Mutating an antibody Fv against La-related protein 7

The target was the xRRM domain of mouse La-related protein 7: QFVTGVIVKIVSGEPLPGRKQVKDILATISEVVYIDLLEGDTECHARFKTPEDAQAVMNAQTEIRKKHSWNLEVLSGDHEQRYWQKILVDRQAKLNQPREKKRGTEKLITKAEK

The starting Fv, with its heavy chain (HC) and light chain (LC) each numbered sequentially, was: VH: QVQLQESGPGLVKPSETLSLTCTVSGFSVSRYDWHWVRQAPGKGLEWLGVIDIIGITKYNTPFTSRLTISVDTSKNQFSLKLSSVTAADTAVYYCAREKSDKLDHWGQGTLVTVSS VL: EIVLTQSPDFQSVTPKEKVTITCRASQSVSFYLHWYQQKPDQSPKLLIKHGNFLMSGIPSRFSGSGSGTDFTLTINSLEAEDAATYYCQQSQSSSPTFGQGTKLEIK

Folding the sequences together gives this model.
């Protein structure tokens, strides 16, 4: 049910730039489906369509680390499962909102449009 | 700000059950993983267990038969029960929040003494 | 179980000197290694996340390095308030473990 190997965790010592900037940086290497970043956080997750897309980003991590001072890791094992569990919990919380807020469910599914 | 506060009896008799509650304020208890860690006097930190956001627990191996961690979302609390205690269970007990694989907030700790 | 071994167990140090504490993991933990400071009668405080990133508000005299199995915490000009016990902790496993601790005292 979960696509494995498509989540890259990005870690920084400073607040990350906005979702658009992070997405634009990674998109020079692979198309990004979604950036899961709360404004002001020093960590985020990037989702890719395929494991090969995520690996291409990892193959460039030395250059990314030099330019932006980010550490990258493709999630696997327990870390990957716990991340997907969090995403499902967040999605379920959106689905349980009142009906007049049903559009929130569509926004959760289409977060990559941002 | 997230604040964690341990509460419970400071003295427990041998063979009885140690019971502690961690009250969480500033964040929902259902959004993070929650840990219990203890520290015997003069000793290092010993991880006891965790309860994750969907209620699944994992315990440090020596405690699997005696430890129960649970969550009460209505009170925004999580709890520890450690059965059949001995003097070796005397320690300061900490609750802690896990955010993205790190224990970034800790309670102040509560000393539990196991003694007749 | 992933065992973390710290060195030294104890060190008495002079203010303004450089202090180095090491943490060795029994198997690779990638970058999932964190450092905590525990002052006397206080709860642990997260200092450094993921090997080398300082948490907000931590003085720049603290630094971390390493990945995989070998990690180092450095204090580059010790201050009196740095007297504490320091712990490394791995989060590679769903069962986290702590190093045994390194106690720093001021001469």

All structures and binding effects described here were predicted by computation, and none was measured in an experiment.

Step 1. HC isoleucine 54 to valine and LC phenylalanine 31 to arginine: predicted binding held steady versus the starting design, which remained the running best. HC Val54 packed on target Val89 instead of Gln85. LC Arg31 hydrogen-bonded to target Asn71, but gave up packing on Val11 and Glu73 and lay near the like-charged Arg65.

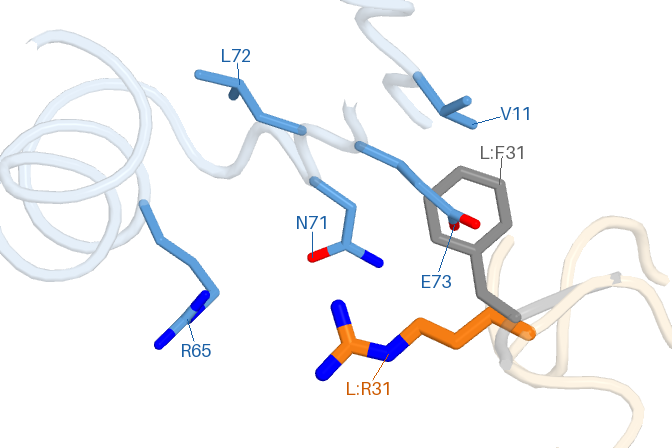
LC phenylalanine 31 to arginine beside target Val11, Arg65, Asn71 and Glu73, with the old side chain gray, the new orange and target residues blue. Only one of the repeated predictions is pictured each time, with dashes for its possible hydrogen bonds; the text counts only contacts that most of the models share.

Step 2. The model suggested that LC histidine 50 to leucine and LC serine 94 to phenylalanine left affinity lower than before. LC Leu50 still packed on target Val11, but LC Phe94 lacked serine's hydrogen bond to target Asp78. Its ring met target Arg82, whose salt bridge with HC Glu98 disappeared. Both mutations were discarded.

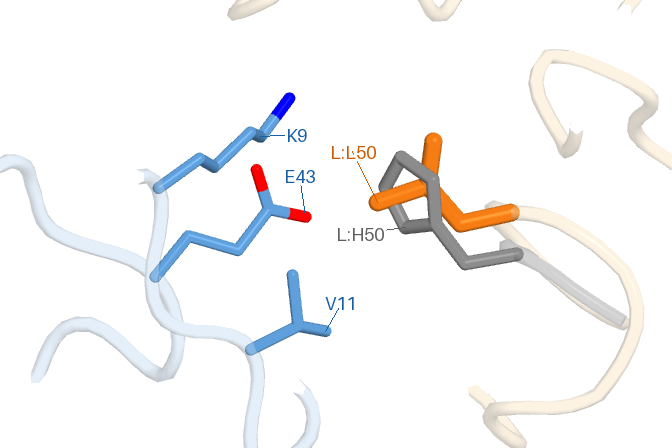
LC histidine 50 to leucine, with target Lys9, Val11 and Glu43.

Step 3. Given HC aspartate 52 to asparagine and HC isoleucine 56 to glutamate, the Fv was expected to bind better, and it became the running best. Both new CDR-H2 residues only grazed target Gln85, so the contacts did not explain the gain.

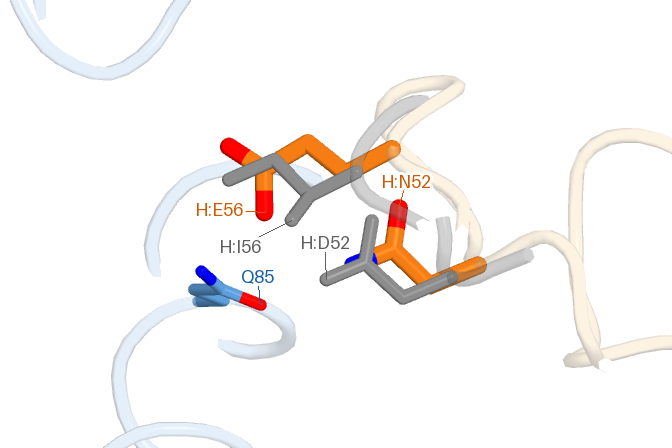
HC aspartate 52 to asparagine and isoleucine 56 to glutamate, with target Gln85.

Step 4. With HC aspartate 33 to glutamate and HC isoleucine 54 to valine, the modelled hold on the target tightened, and both were kept. In the previous best, HC Asp33 had only skimmed target Arg82; glutamate formed a salt bridge, probably helped by its longer reach. HC Val54 settled against target Gln85, so either mutation could have contributed.

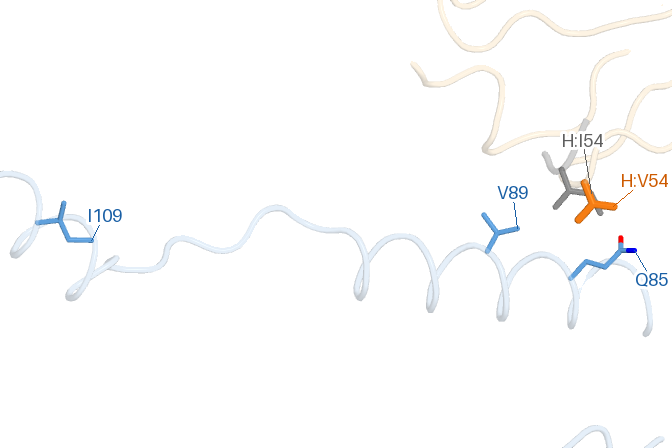
HC isoleucine 54 to valine, with target Gln85, Val89 and Ile109.

Step 5. HC lysine 99 to tyrosine and LC phenylalanine 31 to tyrosine: computed binding matched the running best, which stood. HC Tyr99 replaced a salt bridge to target Asp41 with a hydrogen bond. LC Tyr31 gained a hydrogen bond to target Arg65 but left Val11 and Glu73.

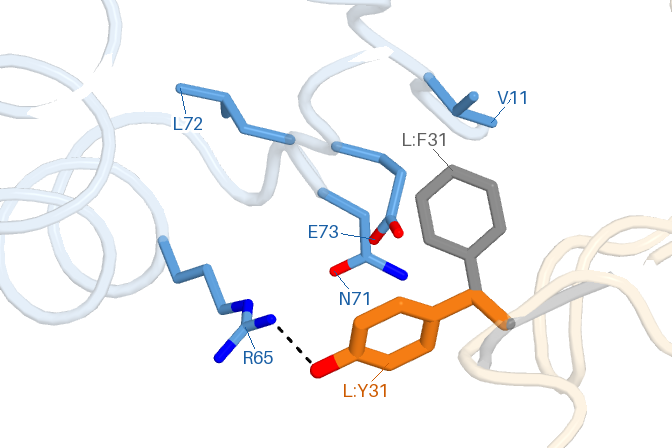
LC phenylalanine 31 to tyrosine, with target Val11, Arg65, Asn71 and Glu73.

Step 6. The model indicated that HC isoleucine 53 to leucine and LC glutamine 92 to histidine left affinity about where it was. HC Leu53 retained hydrophobic contact with target Val89 but lost Lys86, while LC His92 made a backbone hydrogen bond with target His79. Neither was kept.

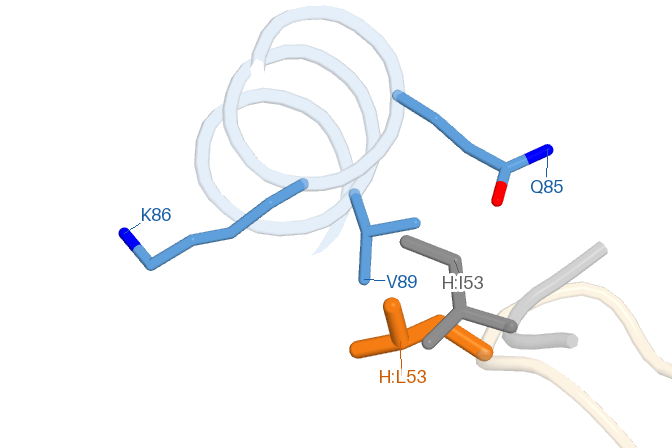
HC isoleucine 53 to leucine, with target Gln85, Lys86 and Val89.

Step 7. Given LC serine 30 to phenylalanine and LC phenylalanine 53 to threonine, the Fv was expected to bind much as before, and the running best stayed. LC Phe30 lost a hydrogen bond to target Glu73, while LC Tyr32 gained one. LC Thr53 exchanged broad aromatic packing for contact with target Thr42 and a hydrogen bond to the Ser12 backbone, perhaps an even trade.

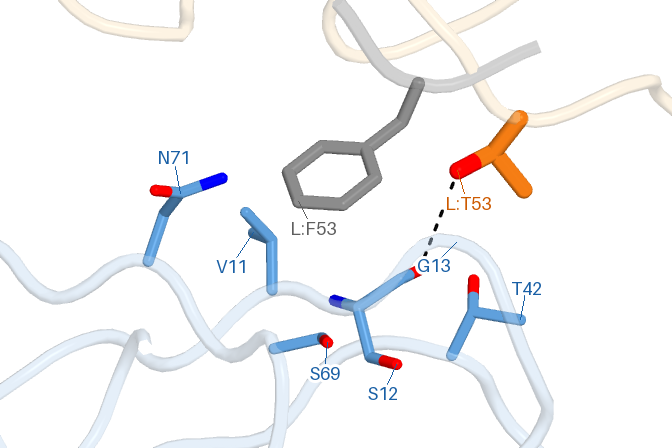
LC phenylalanine 53 to threonine, with target Val11, Ser12, Gly13, Thr42 and Asn71.

Step 8. With HC serine 100 to asparagine and LC asparagine 52 to serine, the predicted hold was essentially unchanged, and neither was adopted. HC Asn100 preserved a hydrogen bond to target Glu43 and packed against it, but lost a backbone hydrogen bond to Lys9. Either residue at LC position 52 merely brushed target Asn71.

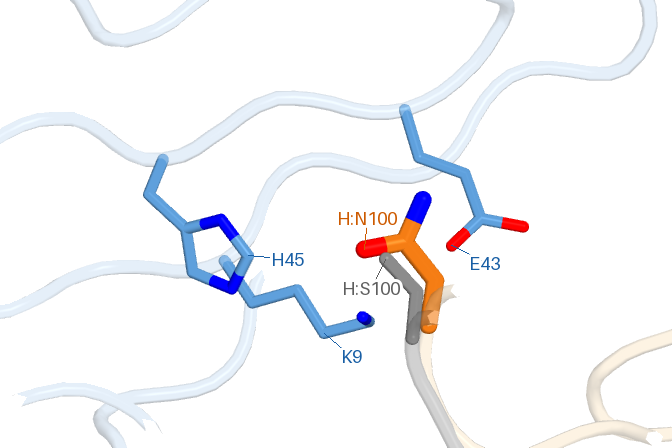
HC serine 100 to asparagine, with target Lys9, Glu43 and His45.

Step 9. HC glutamate 98 to aspartate and LC asparagine 52 to glutamine: predicted binding stayed level with the running best, which was retained. The shorter HC Asp98 still formed a salt bridge with target Arg82, and LC Gln52 remained at the fringe, near target Asn71.

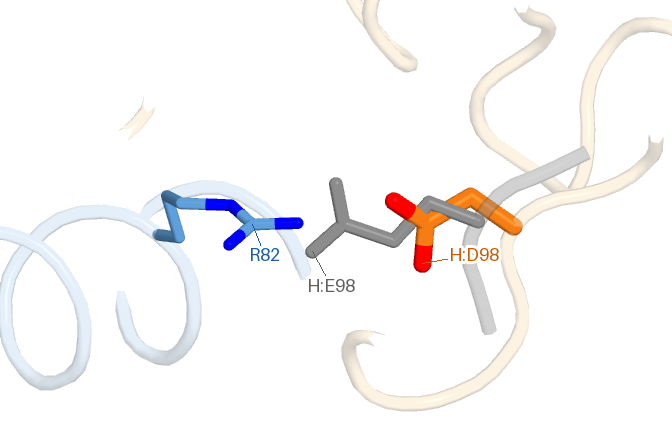
HC glutamate 98 to aspartate, with target Arg82.

Step 10. The model suggested that HC asparagine 52 to aspartate and HC valine 54 to isoleucine lowered affinity, so both reversions were dropped. HC Ile54 made only glancing contact with target Gln85, where valine had packed. Contacts at HC position 52 were unchanged, although the restored negative charge might also have mattered.

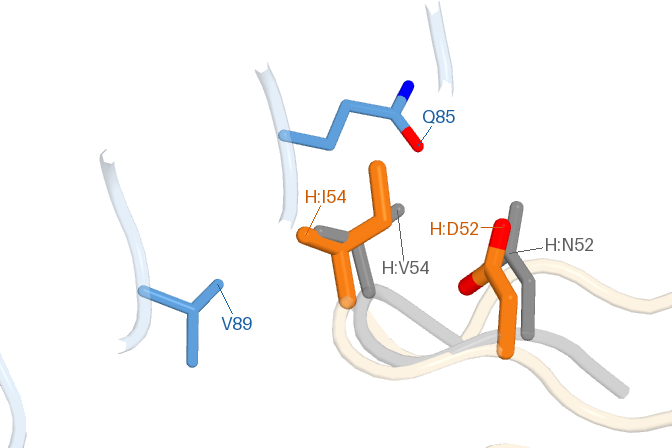
HC valine 54 to isoleucine and asparagine 52 to aspartate, with target Gln85 and Val89.

Step 11. Given HC arginine 31 to tryptophan, HC glutamate 98 to aspartate and HC lysine 102 to histidine, the Fv was expected to bind worse and was set aside. HC Trp31 packed on target Ile109 and Ala112, and HC Asp98 still paired with target Arg82. However, HC His102, likely uncharged, lost the salt bridge to target Glu43, a plausible cost.

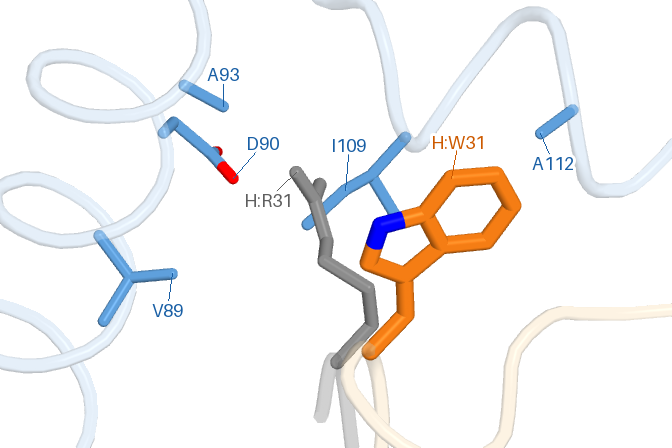
HC arginine 31 to tryptophan, with target Asp90, Ile109 and Ala112.

Step 12. With HC glutamate 33 to aspartate and HC asparagine 52 to aspartate, the computed hold loosened, and neither was kept. HC Asp33 no longer reached target Arg82, and HC Lys99 lost its salt bridge to target Asp41. HC Asp52 had now featured in two setbacks, though never alone.

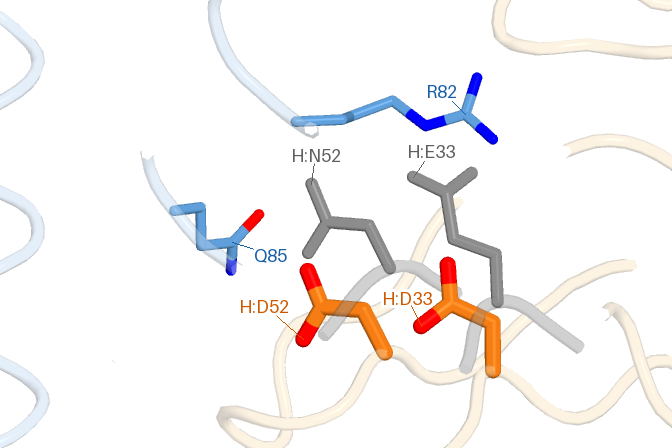
HC glutamate 33 to aspartate and asparagine 52 to aspartate, with target Arg82 and Gln85.

Step 13. HC asparagine 52 to glycine and LC tyrosine 32 to isoleucine: predicted binding deteriorated sharply versus the running best, and both were rejected. In CDR-L1, the tyrosine had spanned target Glu73 and His79, whereas isoleucine reached only Glu73. Neighbouring LC Phe31 also lost its packing on target Val11 and Glu73. HC Gly52 gave up only a marginal contact.

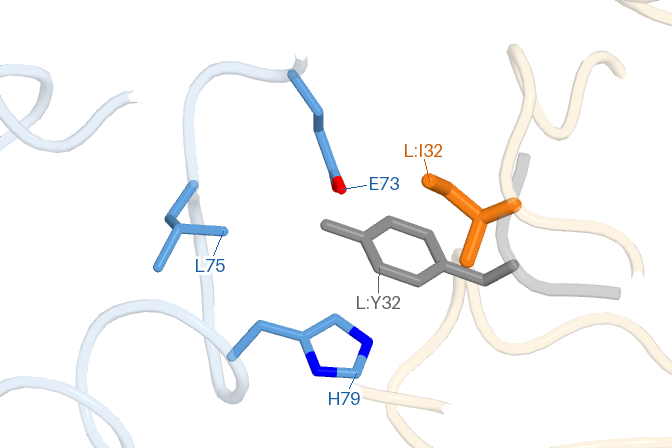
LC tyrosine 32 to isoleucine, with target Glu73, Leu75 and His79.

Step 14. The model indicated that HC glutamate 33 to aspartate and LC tyrosine 32 to asparagine left affinity far lower, so the running best stood. HC Asp33 paired with target Arg82 this time, but HC Glu98 did not. LC Asn32 hydrogen-bonded to target Glu73 without packing on His79. Together with step 13, this suggested that the aromatic ring mattered, although neither step isolated it.

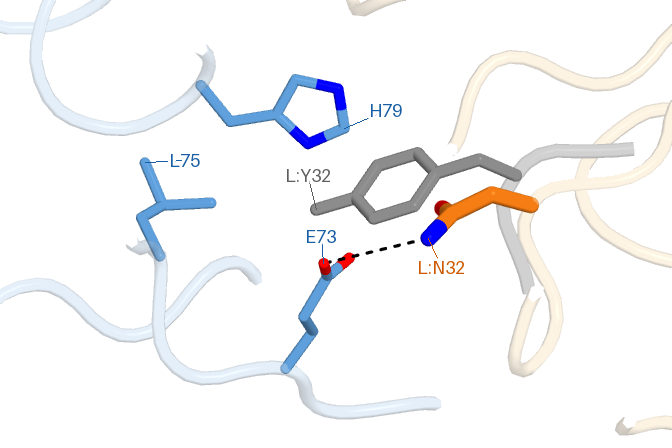
LC tyrosine 32 to asparagine, with target Glu73, Leu75 and His79.

Step 15. Given HC arginine 31 to lysine, HC lysine 102 to arginine and LC glutamine 92 to lysine, the Fv was expected to bind worse and was discarded. HC Arg102 maintained the salt bridge to target Glu43, but LC Lys49 lost its own, perhaps displaced by the bulkier arginine. The two new lysines made little or no target contact.

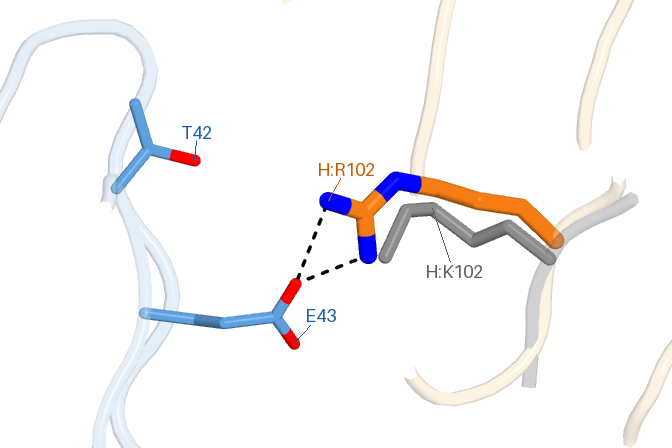
HC lysine 102 to arginine, with target Thr42 and Glu43.

Step 16. With HC glutamate 56 to glutamine and HC glutamate 98 to leucine, the modelled hold tightened slightly, and both were carried forward. HC Gln56 gained a hydrogen bond to target Gln85. HC Leu98 packed against target Arg82 in place of a salt bridge, suggesting that this charge was dispensable with HC Glu33 present.

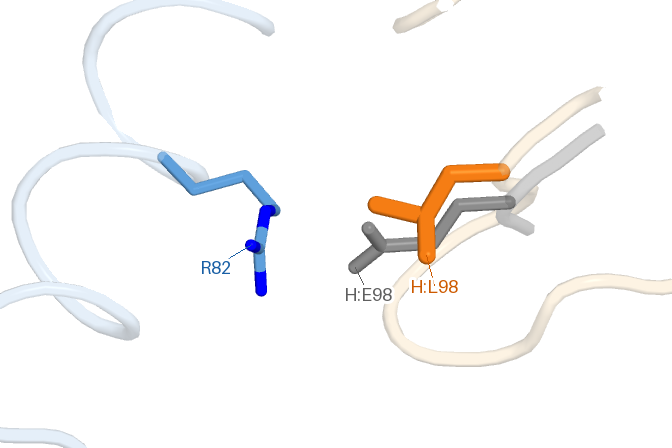
HC glutamate 98 to leucine, with target Arg82.

Step 17. HC lysine 99 to arginine, HC serine 100 to asparagine and LC asparagine 52 to serine: predicted binding improved over the running best, and all were kept. In CDR-H3, Lys99 had by then lost steady target contact, whereas arginine's broad guanidinium group formed salt bridges with both target Asp41 and Glu113. HC Tyr32 also engaged target Glu113, and HC Phe27 met target Ala112. HC Asn100 packed on target Glu43, while LC Ser52 made no lasting contact. These last two mutations had been neutral in step 8, so arginine probably drove the gain, although the background differed.

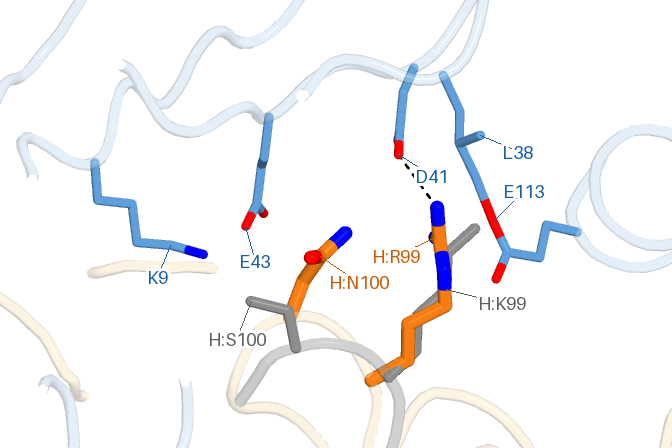
HC lysine 99 to arginine and serine 100 to asparagine, with target Asp41, Glu43 and Glu113.

The design from step 17 was the best overall, with a confidently modelled interface and far better predicted binding than the start: VH: QVQLQESGPGLVKPSETLSLTCTVSGFSVSRYEWHWVRQAPGKGLEWLGVINIVGQTKYNTPFTSRLTISVDTSKNQFSLKLSSVTAADTAVYYCARLRNDKLDHWGQGTLVTVSS VL: EIVLTQSPDFQSVTPKEKVTITCRASQSVSFYLHWYQQKPDQSPKLLIKHGSFLMSGIPSRFSGSGSGTDFTLTINSLEAEDAATYYCQQSQSSSPTFGQGTKLEIK

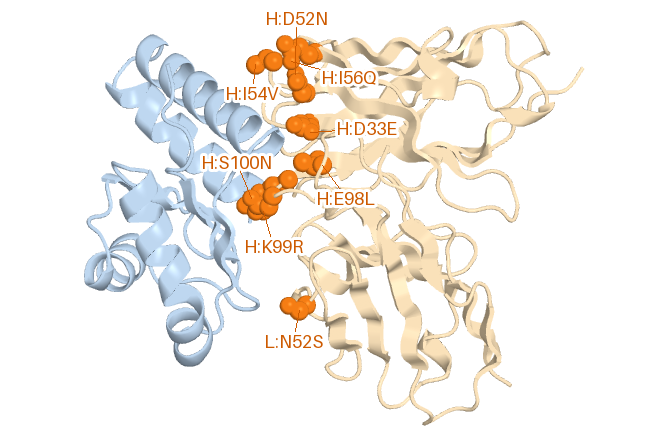
The final complex, with the target pale blue, the binder pale orange and side chains differing from the start as orange spheres.

Overall, the predictions favored complementary charges alongside aromatic packing. The clearest preference was for LC Tyr32 lying across target Glu73 and His79. The target's acids suited basic partners: HC Arg99 for Asp41 and Glu113, and HC Lys102 and LC Lys49 for Glu43. Its Arg82 and Lys9 paired with acidic HC Glu33 and Asp101, respectively. LC Phe31 and Phe53 covered target Val11, and HC Ile53 covered target Val89, although all three tolerated substitution. The favored CDR-H2 carried uncharged Asn52, Val54 and Gln56.

Because mutations were always combined, the cautions remained inferences. The predictions argued against removing the ring at LC position 32, replacing HC Lys102 even with arginine, restoring aspartate at HC positions 33 or 52, and exchanging LC His50 and Ser94 together for hydrophobic residues.